Substitutions in a minibinder against a transglycosylase SLT domain

The target is a transglycosylase SLT domain-containing protein from Thiolapillus sp.

Target sequence: RYTKGMQRIRRELVFALVEGLWLQVAAASPPAFQEIGKKQGIPGDVLYALALTESGRALKGRRQIVPWPWTLNIAGKSHYYNSKKAACSALKQAVEDGKQVDAGFMQVNWYHNGRHMVKAPCDLLSPWKNITLGARILARERRENGGSLFRAIGTYHTGSENTPERAKRAMRYRLRVAKHYSSLKKK

Starting binder: MSREELIEKIKELPDDMGPGDEIMEKLKENGLDPDKMSTEELKELLENLEEALRKFLKFIIDPD

Modelled complex:
Amino acid sequence: RYTKGMQRIRRELVFALVEGLWLQVAAASPPAFQEIGKKQGIPGDVLYALALTESGRALKGRRQIVPWPWTLNIAGKSHYYNSKKAACSALKQAVEDGKQVDAGFMQVNWYHNGRHMVKAPCDLLSPWKNITLGARILARERRENGGSLFRAIGTYHTGSENTPERAKRAMRYRLRVAKHYSSLKKK
Amino acid sequence: MSREELIEKIKELPDDMGPGDEIMEKLKENGLDPDKMSTEELKELLENLEEALRKFLKFIIDPD
Repeated sequence: RYTKGMQRIRRELVFALVEGLWLQVAAASPPAFQEIGKKQGIPGDVLYALALTESGRALKGRRQIVPWPWTLNIAGKSHYYNSKKAACSALKQAVEDGKQVDAGFMQVNWYHNGRHMVKAPCDLLSPWKNITLGARILARERRENGGSLFRAIGTYHTGSENTPERAKRAMRYRLRVAKHYSSLKKK
Repeated sequence: MSREELIEKIKELPDDMGPGDEIMEKLKENGLDPDKMSTEELKELLENLEEALRKFLKFIIDPD
């Protein structure tokens, strides 16, 4: 009576219950970015372009870069991990050592943002949570910049544009995001 | 892996691929409450959730 068909039914049920919570629209970016973006008032394709800018890496056999869930920038240097566990160990060490660290798909900074938004550093390495936190940060930047998404994309990276150097970095960042966004829309 | 460790992982994993509380609620509504399942059933559920996470990540990092 209980056979391989029983397990298949459970697997298909589990997949349906998880995937049913994702927004299913025709879009250039993955459903998770569309769903999370909608909840935060951020266009999903913009959010995905940010992920490509922040955590994009080249994979062997791929023509295009992809965003990577277990990415750390530790004291200005990028590290890519093959598992959440490995990234979590490195993240904990970086925090213990007092180093600046950005984590995950959206490169959420621990000291400036993450420690005020989650209970522990490795929560930043939860793929869904990280995208959600990045979207919330971008939405906050938009509110702090008079509703301007254009300005928010720059200050997401630099924190402000209150010096000529920060303004230049913010503009370069916007151009990188715009390039990814344009490539995404041409698909 | 102990029964308790299986239950802990099953309760944490949904947060990686969606709104974790909602996923867990839907699992429970469909007879997949980890607190009421045998160790063998927990191993099967964990395997299925890990596959769901891999599929979720694949949609993002391997859209082709």

All structures and binding effects described here were computed, not measured.

1. The first step combined L49F and D62G. Binder Leu49 had rested against target Val14, and binder Asp62 had formed a salt bridge with target Arg62. The pair came out behind in the prediction, with no reliable binding pose. Glycine cannot make that bridge, and phenylalanine may have been too bulky.

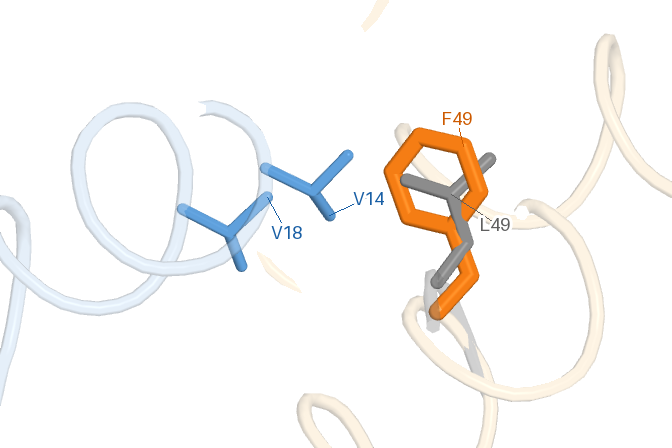
L49F beside target Val14 and Val18, with the old side chain gray, the new one orange and target residues blue. The close-ups each come from a single predicted structure, whose polar contacts are dashed; the text follows the consensus of the predictions, so the two can differ.

2. I61W replaced an isoleucine in the binder's third helix that lay against target Val66 and Trp68. The predicted loss was large, and the complex could not be modelled with confidence. This target loop probably had too little room for tryptophan's double ring.

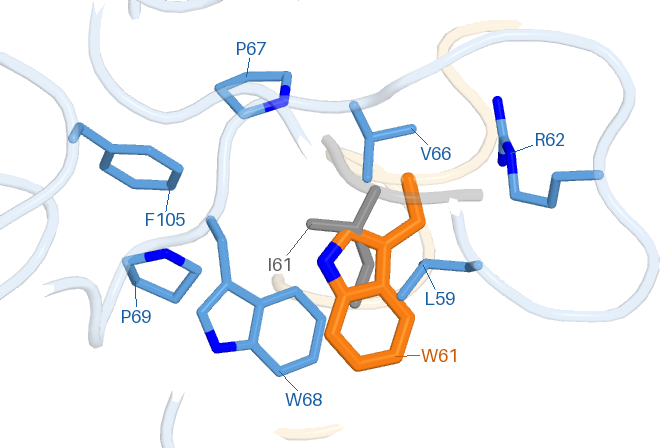
I61W with target Val66, Trp68 and Pro69.

3. F59D exchanged a third-helix phenylalanine that leaned on target Trp22. It was expected to enhance affinity and became the baseline. Asp59 only grazed target Pro30, while binder Ile61 gained target Phe105, and binder Pro19 and Lys26 lost target Leu21. Removing the ring may have let the binder settle differently.

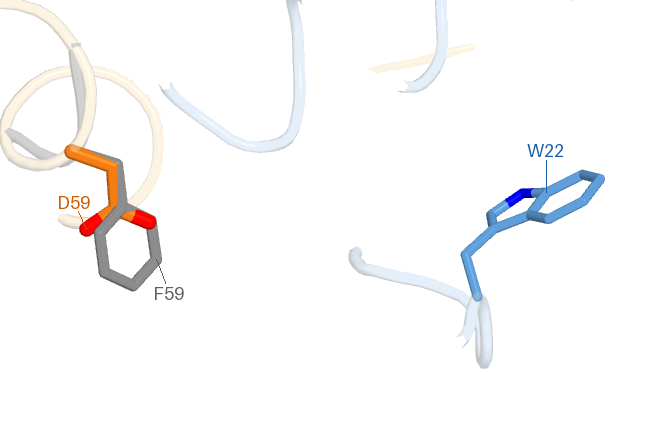
F59D next to target Trp22.

4. K26F, E41D, I60K and P63A came together. Binder Lys26 had brushed target Leu17, and Glu41 and Pro63 had no lasting contacts. Ile60 had nestled among target Pro30, Phe33 and Phe105, its backbone hydrogen-bonded to target Tyr48. The variant fell far behind in the prediction and lacked a dependable pose. Putting lysine's charge into that hydrophobic patch was a plausible cause.

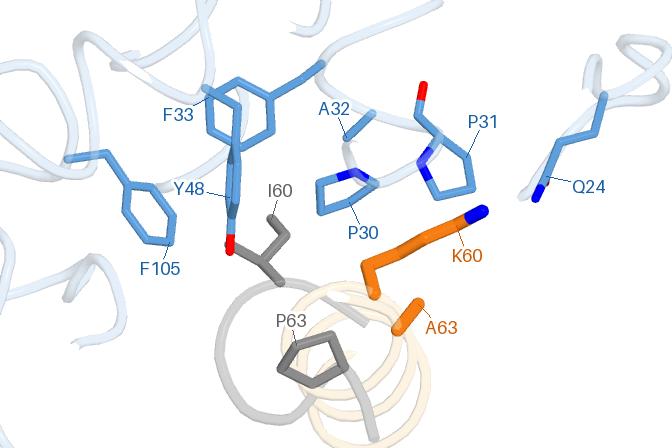
I60K and P63A near target Pro30, Phe33, Tyr48 and Phe105.

5. M17F and D62Y changed the methionine against target Val18 and the aspartate paired with target Arg62. A large predicted gain made this the baseline. Phe17 kept the Val18 contact, and Tyr62 lay against target Leu59 and Arg62, although binder Ile61 lost Phe105. The rings may have buried more surface, and tyrosine can stack against arginine, but neither substitution was tested alone.

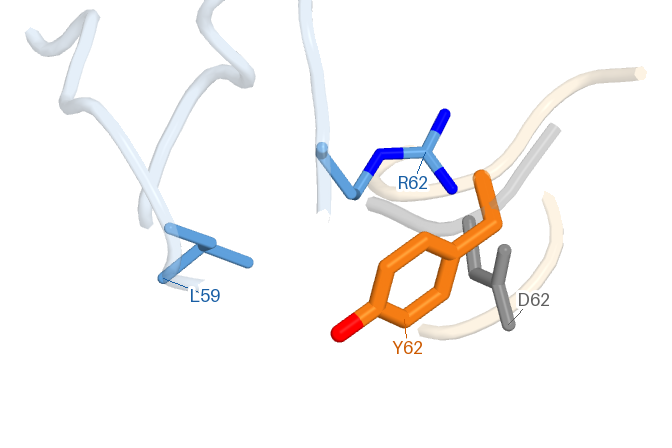
D62Y with target Leu59 and Arg62.

6. Next were E41K, E47M, I61L and P63A. Binder Ile61 had sat against target Val66, Trp68 and Pro69. Glu41 had skimmed target Met6, Pro63 had skimmed target Pro30 and Tyr48, and Glu47 had no stable partner. The predicted effect was negative. Lys41 reached target Met6, Gln7 and Ile9, but Leu61 missed Pro69 and binder Tyr62 lost Leu59. A looser fit around the target loops may have outweighed the new contacts.

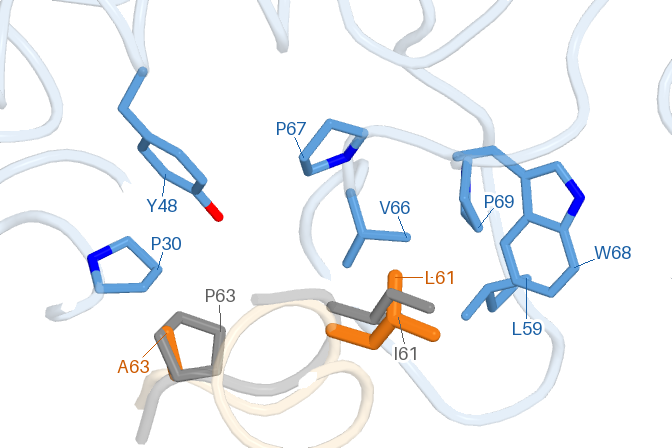
I61L and P63A near target Pro30, Tyr48, Val66, Trp68 and Pro69.

7. K26D, E44K, N48E and E51K altered charges on the binder's second and third helices. Asn48 had touched target Arg11 and Val14, and Glu51 target Phe15. Lys26 had lightly met target Leu17 and Leu21, and Glu44 target Gln7. The set came out ahead in the prediction and became the baseline. Asp26 rested on Leu17, while the other new residues held no persistent contacts. The contacts did not explain the gain.

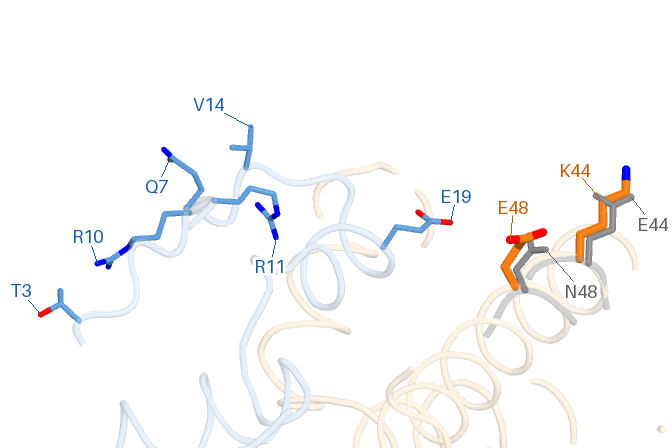
N48E and E44K near target Gln7, Arg11 and Val14.

8. This step made F17M, G18N, D26L and F56L. Binder Phe17 had contacted target Val18, Gly18 had grazed target Trp128, and Asp26 had met target Leu17. Phe56 had sat among target Trp22, Ala32, Pro127 and Trp128. A much weaker binder was expected, and no convincing pose emerged. Losing the aromatic rings or the flexible glycine could have been responsible.

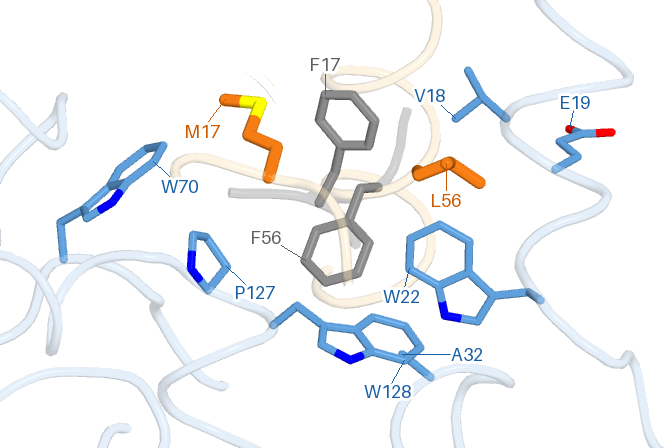
F56L and F17M with target Val18, Trp22, Ala32 and Trp128.

9. D16G, A52P, L57N and I60L followed. Binder Asp16 had formed a salt bridge to target Lys84 and hydrogen bonds to target Ser126 and the Trp128 backbone. Ala52 had touched target Val18, Leu57 target Pro69, Trp70, Phe105 and Pro127, and Ile60 its hydrophobic patch. The predicted loss was large, with the pose uncertain. Likely liabilities included the missing carboxylate, a proline within a helix and a polar asparagine among rings.

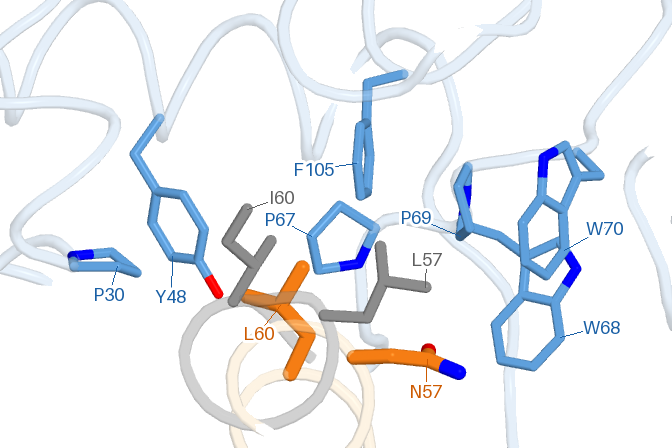
I60L and L57N near target Pro30, Pro69, Trp70 and Phe105.

10. G18V added a side chain in the binder's first loop, where glycine had just reached target Trp128. It was expected to reduce affinity sharply and gave no trustworthy pose. The loop may have needed glycine's small size or backbone freedom, which would also fit the result with asparagine in step 8.

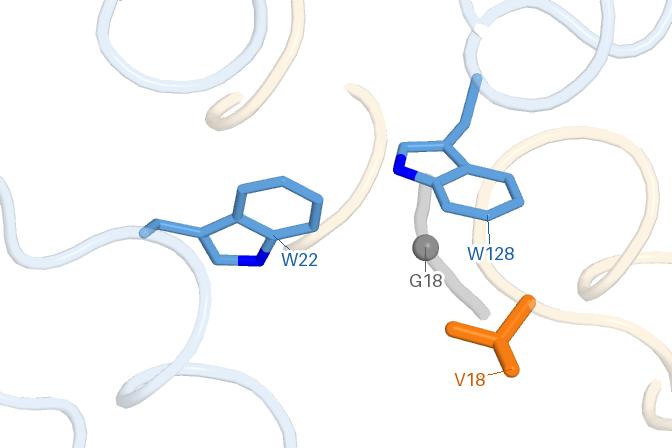
G18V beside target Trp22 and Trp128.

11. F17S swapped the ring against target Val18 for a small polar group. The predicted effect was strongly negative, leaving the binder's placement unresolved. Serine presumably covered too little of this hydrophobic surface, which both methionine and phenylalanine had reached.

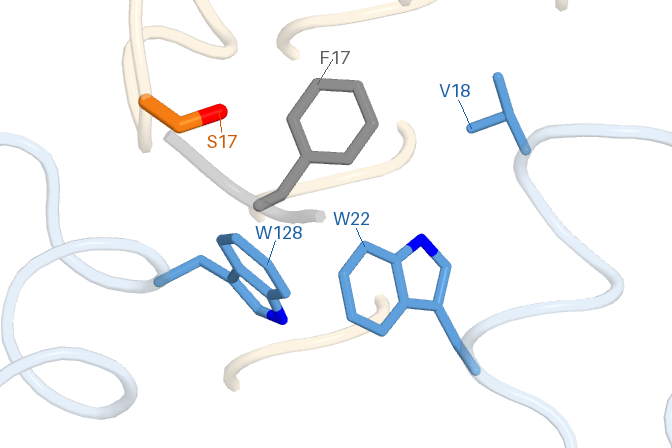
F17S with target Val18, Trp22 and Trp128.

12. D15Y, F17L, P19L and A52F were tried together. Binder Asp15 had formed a salt bridge with target Lys129, Pro19 had lain on target Trp128, and Phe17 and Ala52 had both met target Val18. The design came out far behind in the prediction, without a credible pose. The lost charge, a loosened loop or crowding at Val18 could each have contributed.

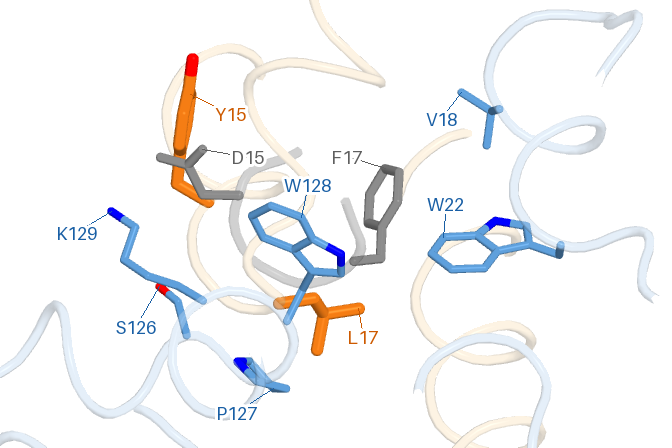
F17L and D15Y near target Val18, Trp128 and Lys129.

13. D26K and Y62D restored starting residues in place of the aspartate on target Leu17 and the tyrosine on target Leu59 and Arg62. The result was a predicted loss. Lys26 made only glancing contacts, and Asp62 recovered its salt bridge but missed Leu59, while binder Ile61 regained Phe105. This was consistent with tyrosine suiting the site better, though position 26 could also have mattered.

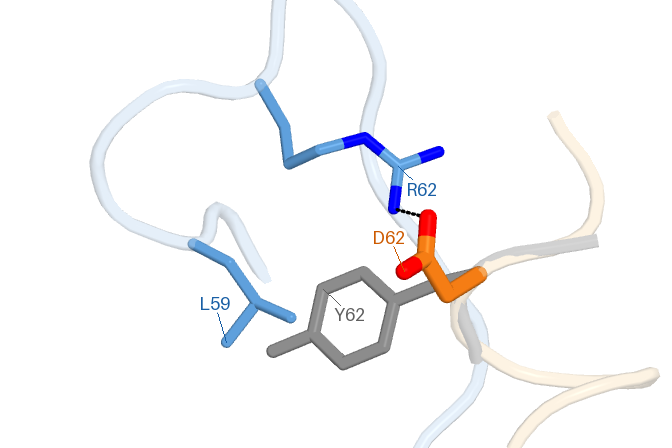
Y62D with target Leu59 and Arg62.

14. P19L and P63A replaced loop prolines, the first resting on target Trp128 and the second skirting target Pro30, Tyr48 and Lys187. Affinity was expected to drop steeply, and no pose was well supported. Because P63A had been compatible with a pose in step 6, losing Pro19's rigid ring seemed the likelier cause.

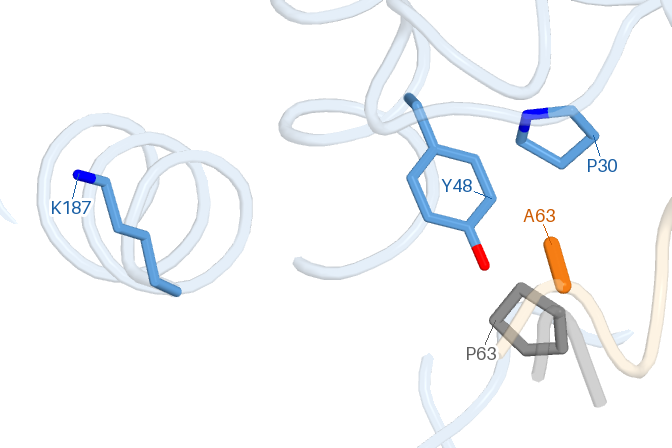
P63A near target Pro30, Tyr48 and Lys187.

15. This step introduced D15E, I23T, D26Y and F56Y. Binder Asp15 had paired with target Lys129, Ile23 had grazed target Leu17, Asp26 had rested on it, and Phe56 had lain between target Trp22 and Trp128. The variant was expected to be a much weaker binder. Glu15 kept the salt bridge, and Thr23 and Tyr26 contacted Leu17. However, Tyr56 lost target Pro127 and Trp128, and binder Ile60 lost Pro30. The added hydroxyl may have fitted poorly in the nonpolar pocket.

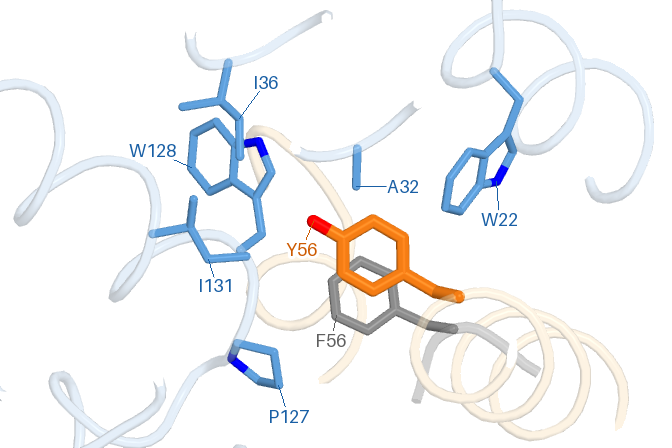
F56Y among target Trp22, Ala32, Pro127 and Trp128.

16. D15Y, P19M, D59I and I60M changed the binder's contacts with target Lys129 (Asp15), Trp128 (Pro19), Pro30 (Asp59, faintly) and the Phe33 patch (Ile60). The predicted loss was large, and the binding pose was indeterminate. Disturbing several anchors at once probably contributed, but their effects could not be separated.

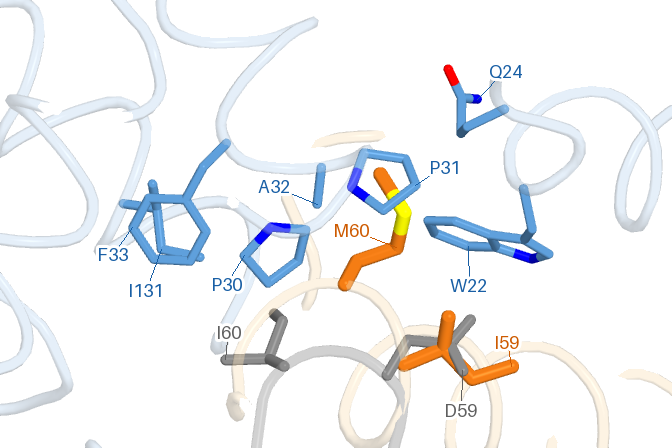
I60M and D59I near target Trp22, Pro30 and Phe33.

The best design was the baseline from step 7, carrying M17F, K26D, E44K, N48E, E51K, F59D and D62Y. It came out far ahead of the start in the prediction, with a confidently modelled interface.

Final binder: MSREELIEKIKELPDDFGPGDEIMEDLKENGLDPDKMSTEELKKLLEELEKALRKFLKDIIYPD

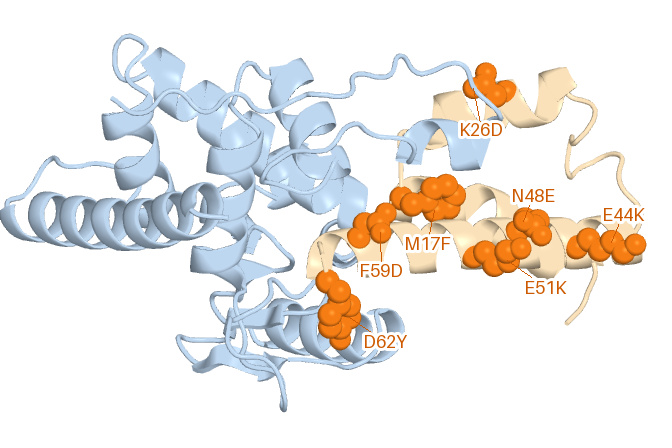
The final complex, with the target pale blue, the binder pale orange and side chains that differ from the start as orange spheres.

Against this target, the predictions favored a closely fitted hydrophobic core on the binder's third helix: Phe56 between target Trp22 and Trp128, Leu57 and Ile60 around target Phe105, and Ile61 against target Val66, Trp68 and Pro69. Beside it, they favored a large hydrophobic residue at binder position 17 for target Val18, followed by Gly18 and Pro19 near target Trp128. At the edges, binder Asp15 and Asp16 supplied acids for target Lys129 and Lys84, while Tyr62 covered target Leu59 and Arg62. Aspartate was preferred to phenylalanine at binder position 59.

The clearest things to avoid, each a large predicted loss alone, were tryptophan at binder position 61, valine at 18 and serine at 17. Polar groups in the core and replacements of Pro19 also looked unfavorable, though that evidence came only from combined substitutions.